Scientist: The target is an HMA domain-containing protein from Methanosarcinales: MVMRTLEIRKIRFLIPHDRIDDVVSRIKEINKALEITVKGDEVQVAGDLRNAKMRKSILKLLWGESYG

The starting antibody Fv, numbered sequentially along each chain, is: VH: QVQLQQSGAEVMKPGASVKISCKGTGYTFKRSAIEWVKQRPGHGLERIGEIMILYGDINYNEKFRGKATFTADKSSKTAYMQLSSLTSEDSAVYYCARGDYLESPMDYWGQGTSVTVSS VL: DVLMTQTPLSLPVSLGDQASISCRSSQSLLDSDGNTDLEWYLQKPGQSPKLLIYKVSNRASGVPDRFSGSGSGTDFTLKISRVEAEDLGVYYCFQSYELPFTFGGGTKLEIK

Structure prediction before any mutation:
């Protein structure tokens, strides 16, 4: 019997404070099942990021909004 | 003149641990990722995982979780991979390669580090 | 995991021949935007791998135009129009579509 292992990926970026609410909302629009953790300016996204289109959209969004 | 320079070959005993270094120069190291790849004779290439340098986020292929551990030092522009509890299955050449947060192709590779585990 | 199957395992050629290497994935690599994250790497004897082709058909910087990539879905081909001595080595296809990202088993291009 072959069992699939779900790969969980975490991605963390510093997002300007005044941009966090919009960024979080846009991540949820892409995939509501992702776990989002906010600590100060730090936004962490975790979950099943195997799907290429969804994963690349999340990476581009976070990279484009990040500072530091 | 992007360059990835890896540490030298290692001959190890079973059960030991080894730490391989990869120093990246000629580009903005902290805004990148380091990919790690294993090559055993007769088994081709196998991607181990990556470390995203800026915040230290690590993503392993699950096959290597517990075997490989990634770290990085932004000030010395060096990434590290530690392999634990070595067995003969860990005898391979290990490469580092440059990646990024957007999963661009691995455009620059280190020269490789040979690890030999012998009884 | 996406299995990447390369054929042939070994490809003996004479210098100046055309060479063709096949890569087949266990699932389609085409996303809904029409992108296909399929790459080719060459490992020359005693060297580290080097990127040749990305996104099926785009040559990396410095790669001669005698190298061409094609294909879609699950079937991909790397062609070398006139093999030179510097082209000898092992060719690997690679998918960065679904995690974990995986290589093909390799095709050794060697002299007859």
């Amino acid at each position: 019997m072959v069992m699939r292992t779900l790969e969980i990926r975490k991605i963390r970026f510093l997002i300007p404070h005044d941009r966090i609410d919009d960024v979080v909302s846009r991540i949820k629009e892409i995939n509501k099942a992702l776990e989002i953790t906010v600590k100060g300016d730090e936004v962490q996204v975790a979950g099943d990021l195997r799907n290429a289109k969804m994963r690349k959209s999340i990476l581009k969004l976070l990279w484009g909004e990040s500072y530091g | 003149q992007v360059q990835l320079q890896q540490s030298g070959a290692e001959v190890m005993k079973p059960g030991a641990s080894v730490k391989i270094s990869c120093k990246g120069t000629g580009y903005t190291f902290k805004r990148s990722a380091i990919e790690w790849v294993k090559q055993r004779p007769g088994h081709g290439l196998e991607r181990i995982g990556e470390i995203m340098i800026l915040y230290g986020d690590i993503n392993y292929n699950e096959k290597f979780r517990g075997k490989a551990t990634f770290t990085a030092d932004k000030s010395s522009k060096t990434a590290y991979m530690q392999l634990s509890s070595l067995t003969s299955e860990d005898s391979a050449v290990y490469y580092c390669a440059r990646g990024d947060y957007l999963e661009s192709p691995m455009d620059y590779w280190g020269q490789g580090t040979s690890v030999t585990v012998s009884s | 995991d996406v299995l990447m199957t390369q054929t042939p395992l070994s490809l003996p050629v004479s210098l100046g021949d055309q060479a063709s290497i096949s890569c087949r994935s266990s699932q389609s690599l085409l996303d809904s935007d029409g992108n296909t994250d399929l790459e080719w790497y060459l490992q020359k004897p005693g060297q580290s791998p080097k990127l040749l082709i990305y996104k099926v058909s785009n040559r990396a910087s410095g790669v001669p135009d005698r190298f061409s990539g094609s294909g879609s879905g699950t079937d991909f081909t790397l062609k070398i129009s006139r093999v030179e001595a510097e082209d000898l080595g092992v060719y690997y296809c690679f998918q960065s579509y679904e995690l974990p990202f995986t290589f093909g088993g390799g095709t050794k291009l060697e002299i007859k």

Colleague: All the structures and binding outcomes here are computed predictions, not measurements.

Scientist: Do heavy-chain Thr28Ser and Tyr101Phe, with light-chain Tyr97Gln, make this binder stickier?

Colleague: Yes, it is predicted to be stickier, and this becomes the working design. Heavy-chain Tyr101 in CDR-H3 lies against target Phe13 and Trp63; phenylalanine, lacking the hydroxyl, keeps only Trp63. Light-chain Tyr97 rests on target Ala52 and hydrogen-bonds through its backbone to target Arg55, whereas glutamine pairs backbone to backbone with Ala52. Heavy-chain position 28 makes no lasting contact. Heavy-chain Met52 and Leu54 also settle against target Leu59 and Trp63, which may help, but no single substitution can take the credit.

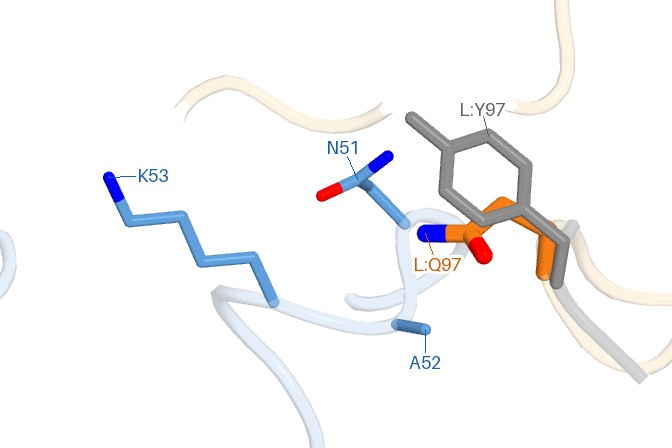
Light-chain Tyr97Gln, with the old side chain gray, the new one orange, and target Asn51, Ala52 and Lys53 blue. In every panel, a dashed line is a polar contact in that particular model; a bond that most other predictions lack is treated as absent in the text.

Scientist: With heavy-chain Phe29Val and Lys30Ser, does it still hold onto the target as well?

Colleague: No, it is predicted to hold on far less well. Neither original CDR-H1 residue steadily touches the target, and the serine only grazes target Trp63. The pose shifts, however: heavy-chain Glu50 loses its salt bridge to target Arg9, and heavy-chain Tyr55 leaves target Leu14 and Ser66. The effect may be indirect, through loop shape.

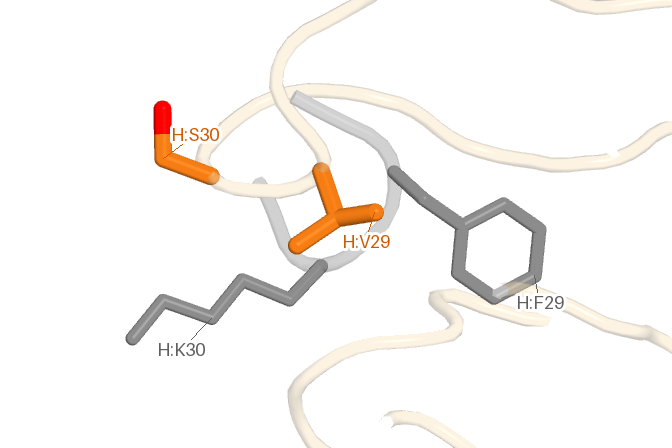
Heavy-chain Phe29Val and Lys30Ser, with the old binder overlaid on the new pose.

Scientist: Are light-chain Val56Ala and Ser96Pro an upgrade over the working design?

Colleague: No, a predicted downgrade. Light-chain position 56 makes no steady contact either way. Light-chain Ser96 in CDR-L3 has a backbone hydrogen bond to target Arg55, which proline merely brushes. Proline restricts the backbone and may suit this loop poorly.

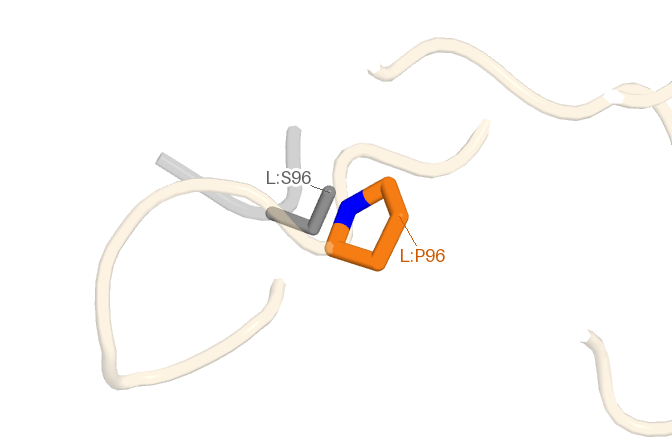
Light-chain Ser96Pro in close-up.

Scientist: Would heavy-chain Asp57Asn with light-chain Ser96Pro be a gain or a loss for binding?

Colleague: A loss, as modelled. In CDR-H2, heavy-chain Asp57 forms a salt bridge with target Arg9; neutral asparagine instead lies against target Ile11 and hydrogen-bonds to the backbone of target Arg12. The proline again gives up the bond to target Arg55. The pose also shifts, and heavy-chain Glu50 and Asn59 lose their hold on target Arg9.

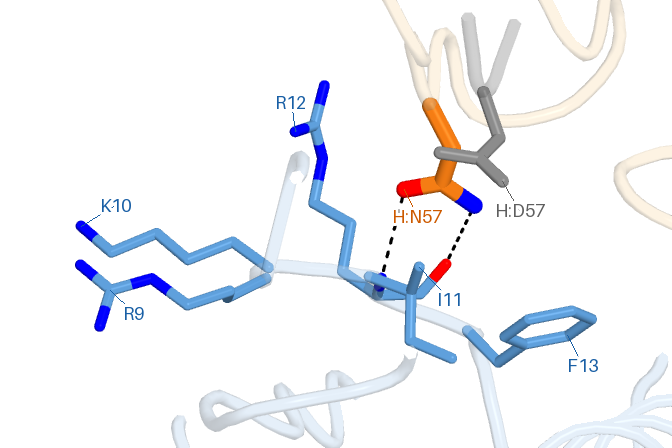
Heavy-chain Asp57Asn beside target Arg9 through Phe13.

Scientist: Is the variant with heavy-chain Gly56Ser and Ile58Val a stronger binder?

Colleague: No, it is predicted to be weaker. The glycine and isoleucine only skim target Arg12 and Arg9, respectively, and their replacements make no steady contact. Heavy-chain Met52 and Leu54 come away from target Leu59 and Trp63. Glycine may allow a turn that positions these neighbours.

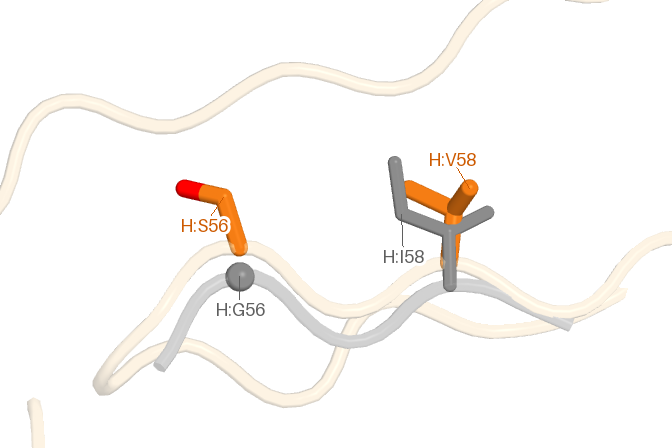
Heavy-chain Gly56Ser and Ile58Val, with the old binder overlaid on the new pose.

Scientist: Tell me whether heavy-chain Gly56Ala and Phe101Pro leave binding better or worse than in the working design.

Colleague: Worse, by prediction. Alanine loses glycine's faint touch on target Arg12, while proline still meets target Trp63 as phenylalanine does. Target Arg55, though, loses packing from heavy-chain Glu103 and its hydrogen bond with light-chain Ser96. Both substitutions limit backbone freedom, so either could be responsible.

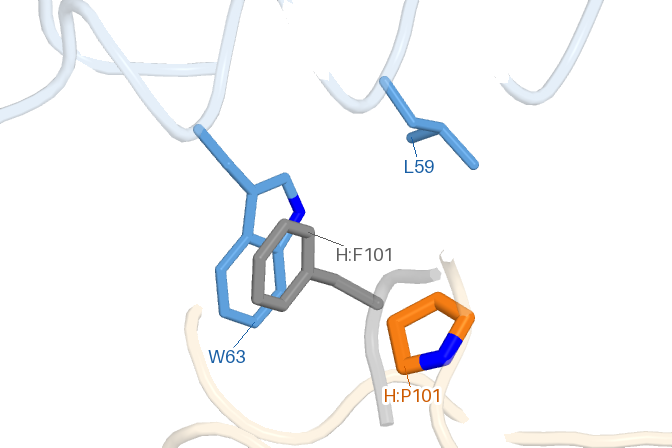
Heavy-chain Phe101Pro with target Leu59 and Trp63.

Scientist: Do heavy-chain Lys30Ser and Asp57Asn, plus light-chain Ser96Pro, make it stickier?

Colleague: No, it is expected to be less sticky. Heavy-chain position 30 has no steady contact before or after. The asparagine again trades target Arg9 for Ile11 and the Arg12 backbone, and the proline loses the bond to target Arg55. That proline is common to three variants that fare worse, which makes it a suspect, though it never appears alone.

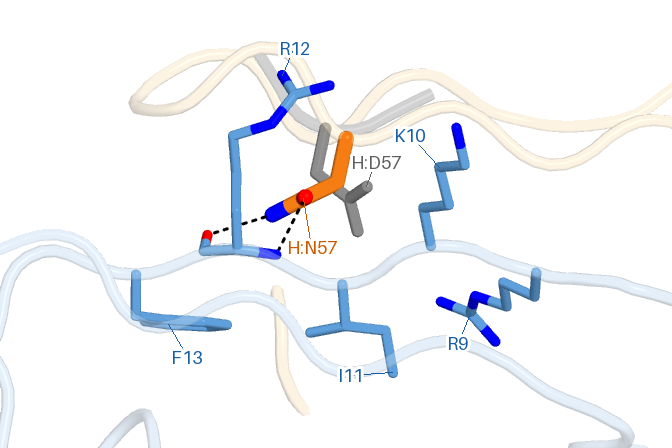
Heavy-chain Asp57Asn near target Arg9, Ile11 and Arg12.

Scientist: Does the variant with heavy-chain Asp57Gln and Asn59Val hold on as well as the working design?

Colleague: No, its modelled hold is far weaker. Glutamine gives up the salt bridge to target Arg9 and bonds to the target Arg12 backbone, but lacks the shorter asparagine's packing against target Ile11. Valine keeps the contact that heavy-chain Asn59 makes with target Arg9, yet offers that charge no polar partner, which may add to the cost.

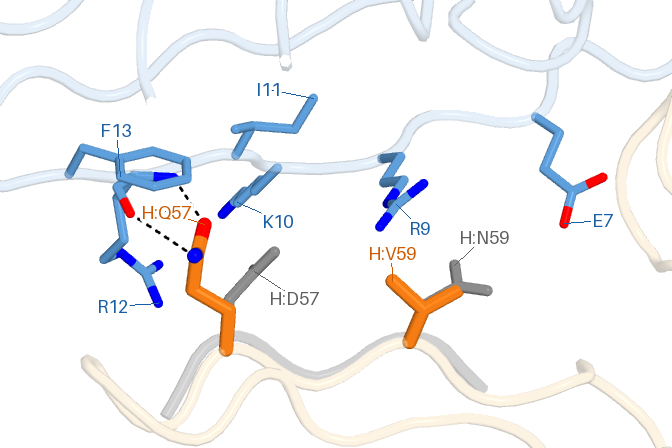
Heavy-chain Asp57Gln and Asn59Val with target Glu7 and Arg9 through Phe13.

Scientist: Are heavy-chain Ile53Pro, Gly56Ser and Asp57Asn an upgrade?

Colleague: No, they are a computed downgrade. Heavy-chain position 53 still makes no steady contact, and position 56 still just grazes target Arg12. The asparagine exchanges target Arg9 for Ile11 and the Arg12 backbone. Elsewhere, heavy-chain Phe101 leaves target Trp63, and heavy-chain Met52 moves there from target Leu59. Every variant replacing the glycine has fared worse, suggesting that its flexibility matters.

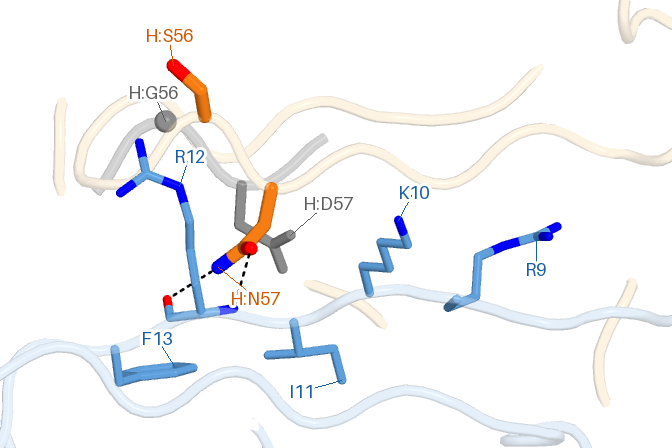
Heavy-chain Gly56Ser and Asp57Asn beside target Arg9 through Phe13.

Scientist: Would heavy-chain Ile58Phe and Glu103Trp be a gain or a loss?

Colleague: A large predicted loss. The isoleucine hardly touches target Arg9, but heavy-chain Glu103 in CDR-H3 lies against target Arg55 and Leu59 and forms a salt bridge with that arginine. Tryptophan removes the charge and adds bulk, a plausible cause. The variant has no reliable pose, so its contacts are unknown.

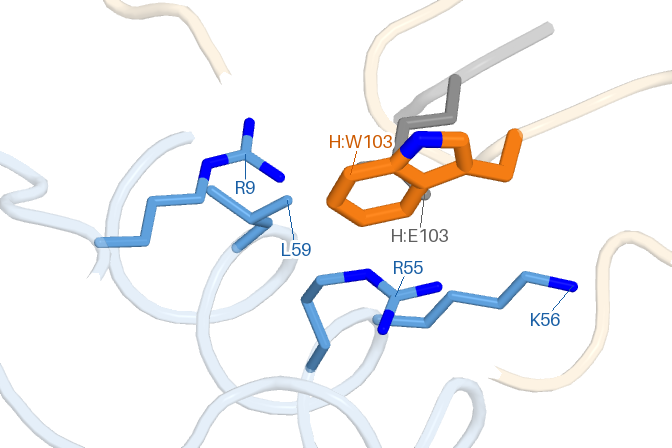
Heavy-chain Glu103Trp with target Arg9, Arg55, Lys56 and Leu59.

Scientist: Is the variant with heavy-chain Asp57Ile and Phe101Tyr a stronger binder?

Colleague: No, it is predicted to be much weaker. Isoleucine cannot reproduce the aspartate's salt bridge to target Arg9, and tyrosine returns a hydroxyl to the ring that meets target Trp63. The complex is too uncertain to show what either new residue does.

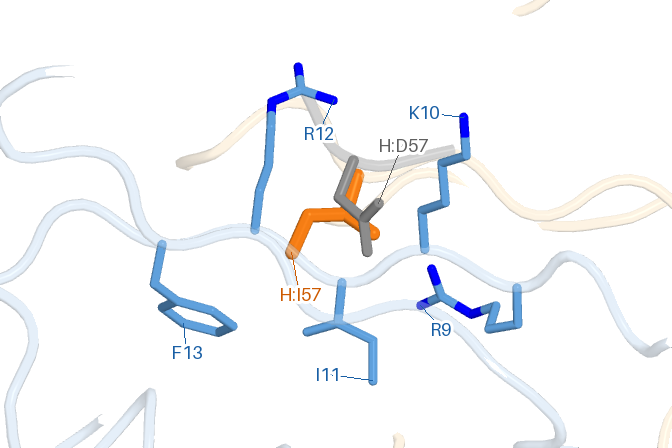
Heavy-chain Asp57Ile, overlaid on the working design's pose beside target Arg9 through Phe13.

Scientist: Tell me whether heavy-chain Glu50Asp and Asp57Ser, with light-chain Asp33His, leave binding better or worse.

Colleague: Far worse, in the prediction. Both original heavy-chain acids form salt bridges with target Arg9, and light-chain Asp33 in CDR-L1 forms one with target Lys53. Shortening one acid and removing two probably matches this basic surface poorly, though no dependable pose emerges to confirm it.

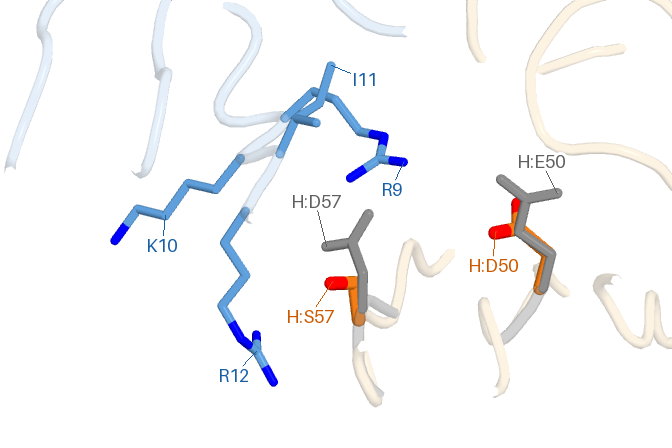
Heavy-chain Glu50Asp and Asp57Ser, overlaid on the working design's pose beside target Arg9 through Arg12.

Scientist: Do heavy-chain Tyr55Lys and Asp57Arg, with light-chain Leu99Val, make it stickier?

Colleague: No, far less sticky, as computed. Heavy-chain Tyr55 nestles against target Phe13, Leu14 and Ser66, heavy-chain Asp57 pairs with target Arg9, and light-chain Leu99 lies against target Arg9, Arg50 and Arg55. The variant cannot be placed with confidence, but losing the ring, shortening the leucine and bringing positive charges toward arginines could all hurt.

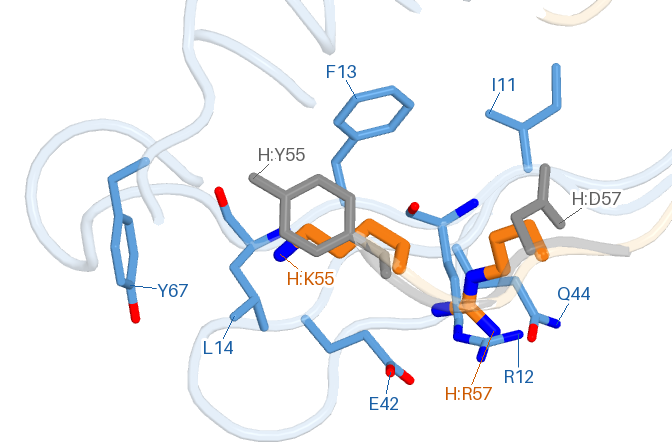
Heavy-chain Tyr55Lys and Asp57Arg, overlaid on the working design's pose near target Ile11 through Leu14 and Tyr67.

Scientist: With heavy-chain Phe29Val and Asp57Asn, does it still hold on as well?

Colleague: Yes, and even better by prediction, so this becomes the working design. Heavy-chain position 29 makes no steady contact either way. The asparagine leaves target Arg9 for Ile11 and the Arg12 backbone, and an amide is well suited to bonding with an exposed strand. Heavy-chain Phe101 gains target Leu59, while heavy-chain Glu50 loses target Arg9. Both substitutions also occur in variants that fare worse, so their company seems to matter in ways the contacts do not fully explain.

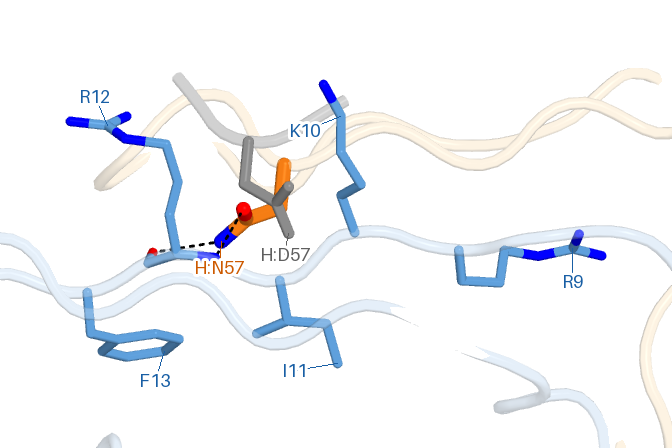
Heavy-chain Asp57Asn alongside target Arg9 through Phe13.

Scientist: Are heavy-chain Lys30Trp and light-chain Glu98Tyr an upgrade over that design?

Colleague: No, a large predicted downgrade. Where lysine grazes target Trp63, tryptophan rests against it and target Gly68. But light-chain Glu98 lies against target Arg50 and Asn51, hydrogen-bonding to the latter, and tyrosine keeps only the Asn51 packing. Light-chain Leu99 and Phe101 also leave target Arg55. These losses may outweigh the added aromatic contact.

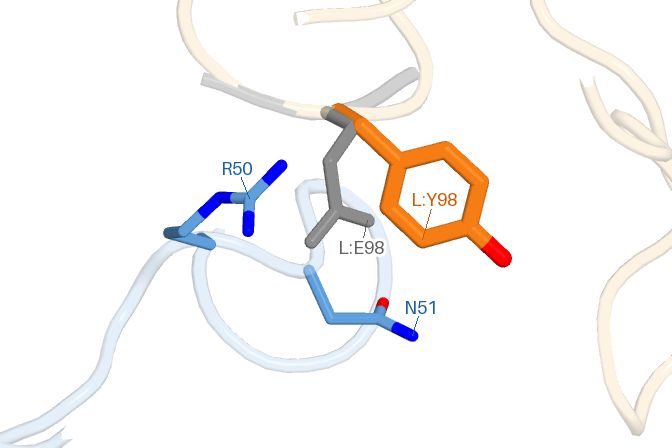
Light-chain Glu98Tyr with target Arg50 and Asn51.

Scientist: Would heavy-chain Lys30Ser and Ile53Pro be a gain or a loss?

Colleague: A predicted gain, and both are kept. In place of lysine's glancing touch, serine hydrogen-bonds to target Trp63 through both backbone and side chain. Heavy-chain position 53 still has no steady contact, though proline may brace CDR-H2. Heavy-chain Tyr55 regains target Ser66, while heavy-chain Asn59 leaves target Arg9. Earlier variants with this serine lack its hydrogen bonds, so they probably depend on the surrounding loops.

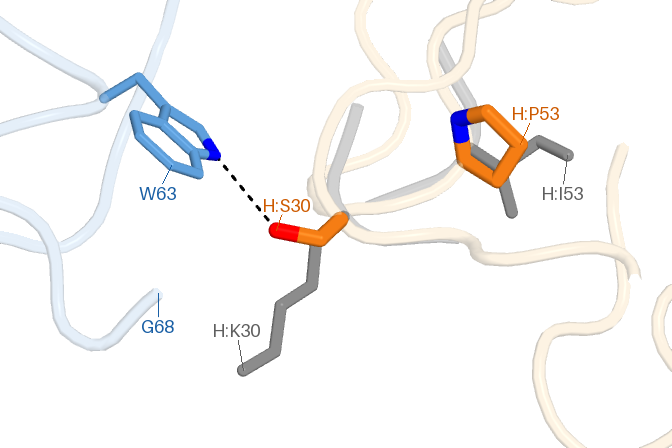
Heavy-chain Lys30Ser and Ile53Pro with target Trp63 and Gly68.

Scientist: Which design is best overall?

Colleague: That one, which is predicted to bind far better than the start. It carries heavy-chain Thr28Ser, Phe29Val, Lys30Ser, Ile53Pro, Asp57Asn and Tyr101Phe, plus light-chain Tyr97Gln, and its interface is modelled with confidence: VH: QVQLQQSGAEVMKPGASVKISCKGTGYSVSRSAIEWVKQRPGHGLERIGEIMPLYGNINYNEKFRGKATFTADKSSKTAYMQLSSLTSEDSAVYYCARGDFLESPMDYWGQGTSVTVSS VL: DVLMTQTPLSLPVSLGDQASISCRSSQSLLDSDGNTDLEWYLQKPGQSPKLLIYKVSNRASGVPDRFSGSGSGTDFTLKISRVEAEDLGVYYCFQSQELPFTFGGGTKLEIK

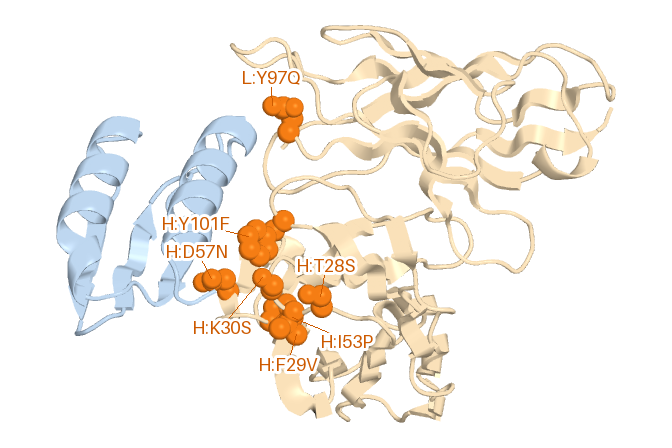
The final complex, with the target pale blue, the binder pale orange and side chains that differ from the start as orange spheres.

Scientist: What does this target want from a binder?

Colleague: The predictions favor hydrophobic side chains, heavy-chain Met52, Phe101 and Leu102, over the target helix bearing Leu59 and Trp63, with small, polar heavy-chain Ser30 bonding to that tryptophan. Along the target strand from Ile11 to Leu14, they favor aromatic heavy-chain Tyr55 and the short amide of heavy-chain Asn57. The target's basic residues call for acids, with light-chain Asp33, Asp37 and Glu98 facing target Lys53, Lys56 and Arg50, respectively. Light-chain Leu99 and Phe101 cover target Arg55, and light-chain Gln97 pairs backbones with target Ala52.

They disfavor proline at light-chain position 96, replacing heavy-chain Gly56, adding positive charge to CDR-H2, and exchanging heavy-chain Glu103 or light-chain Glu98 for large aromatics. Each caution is inferred from combined substitutions, and the same substitution can fare differently with different partners.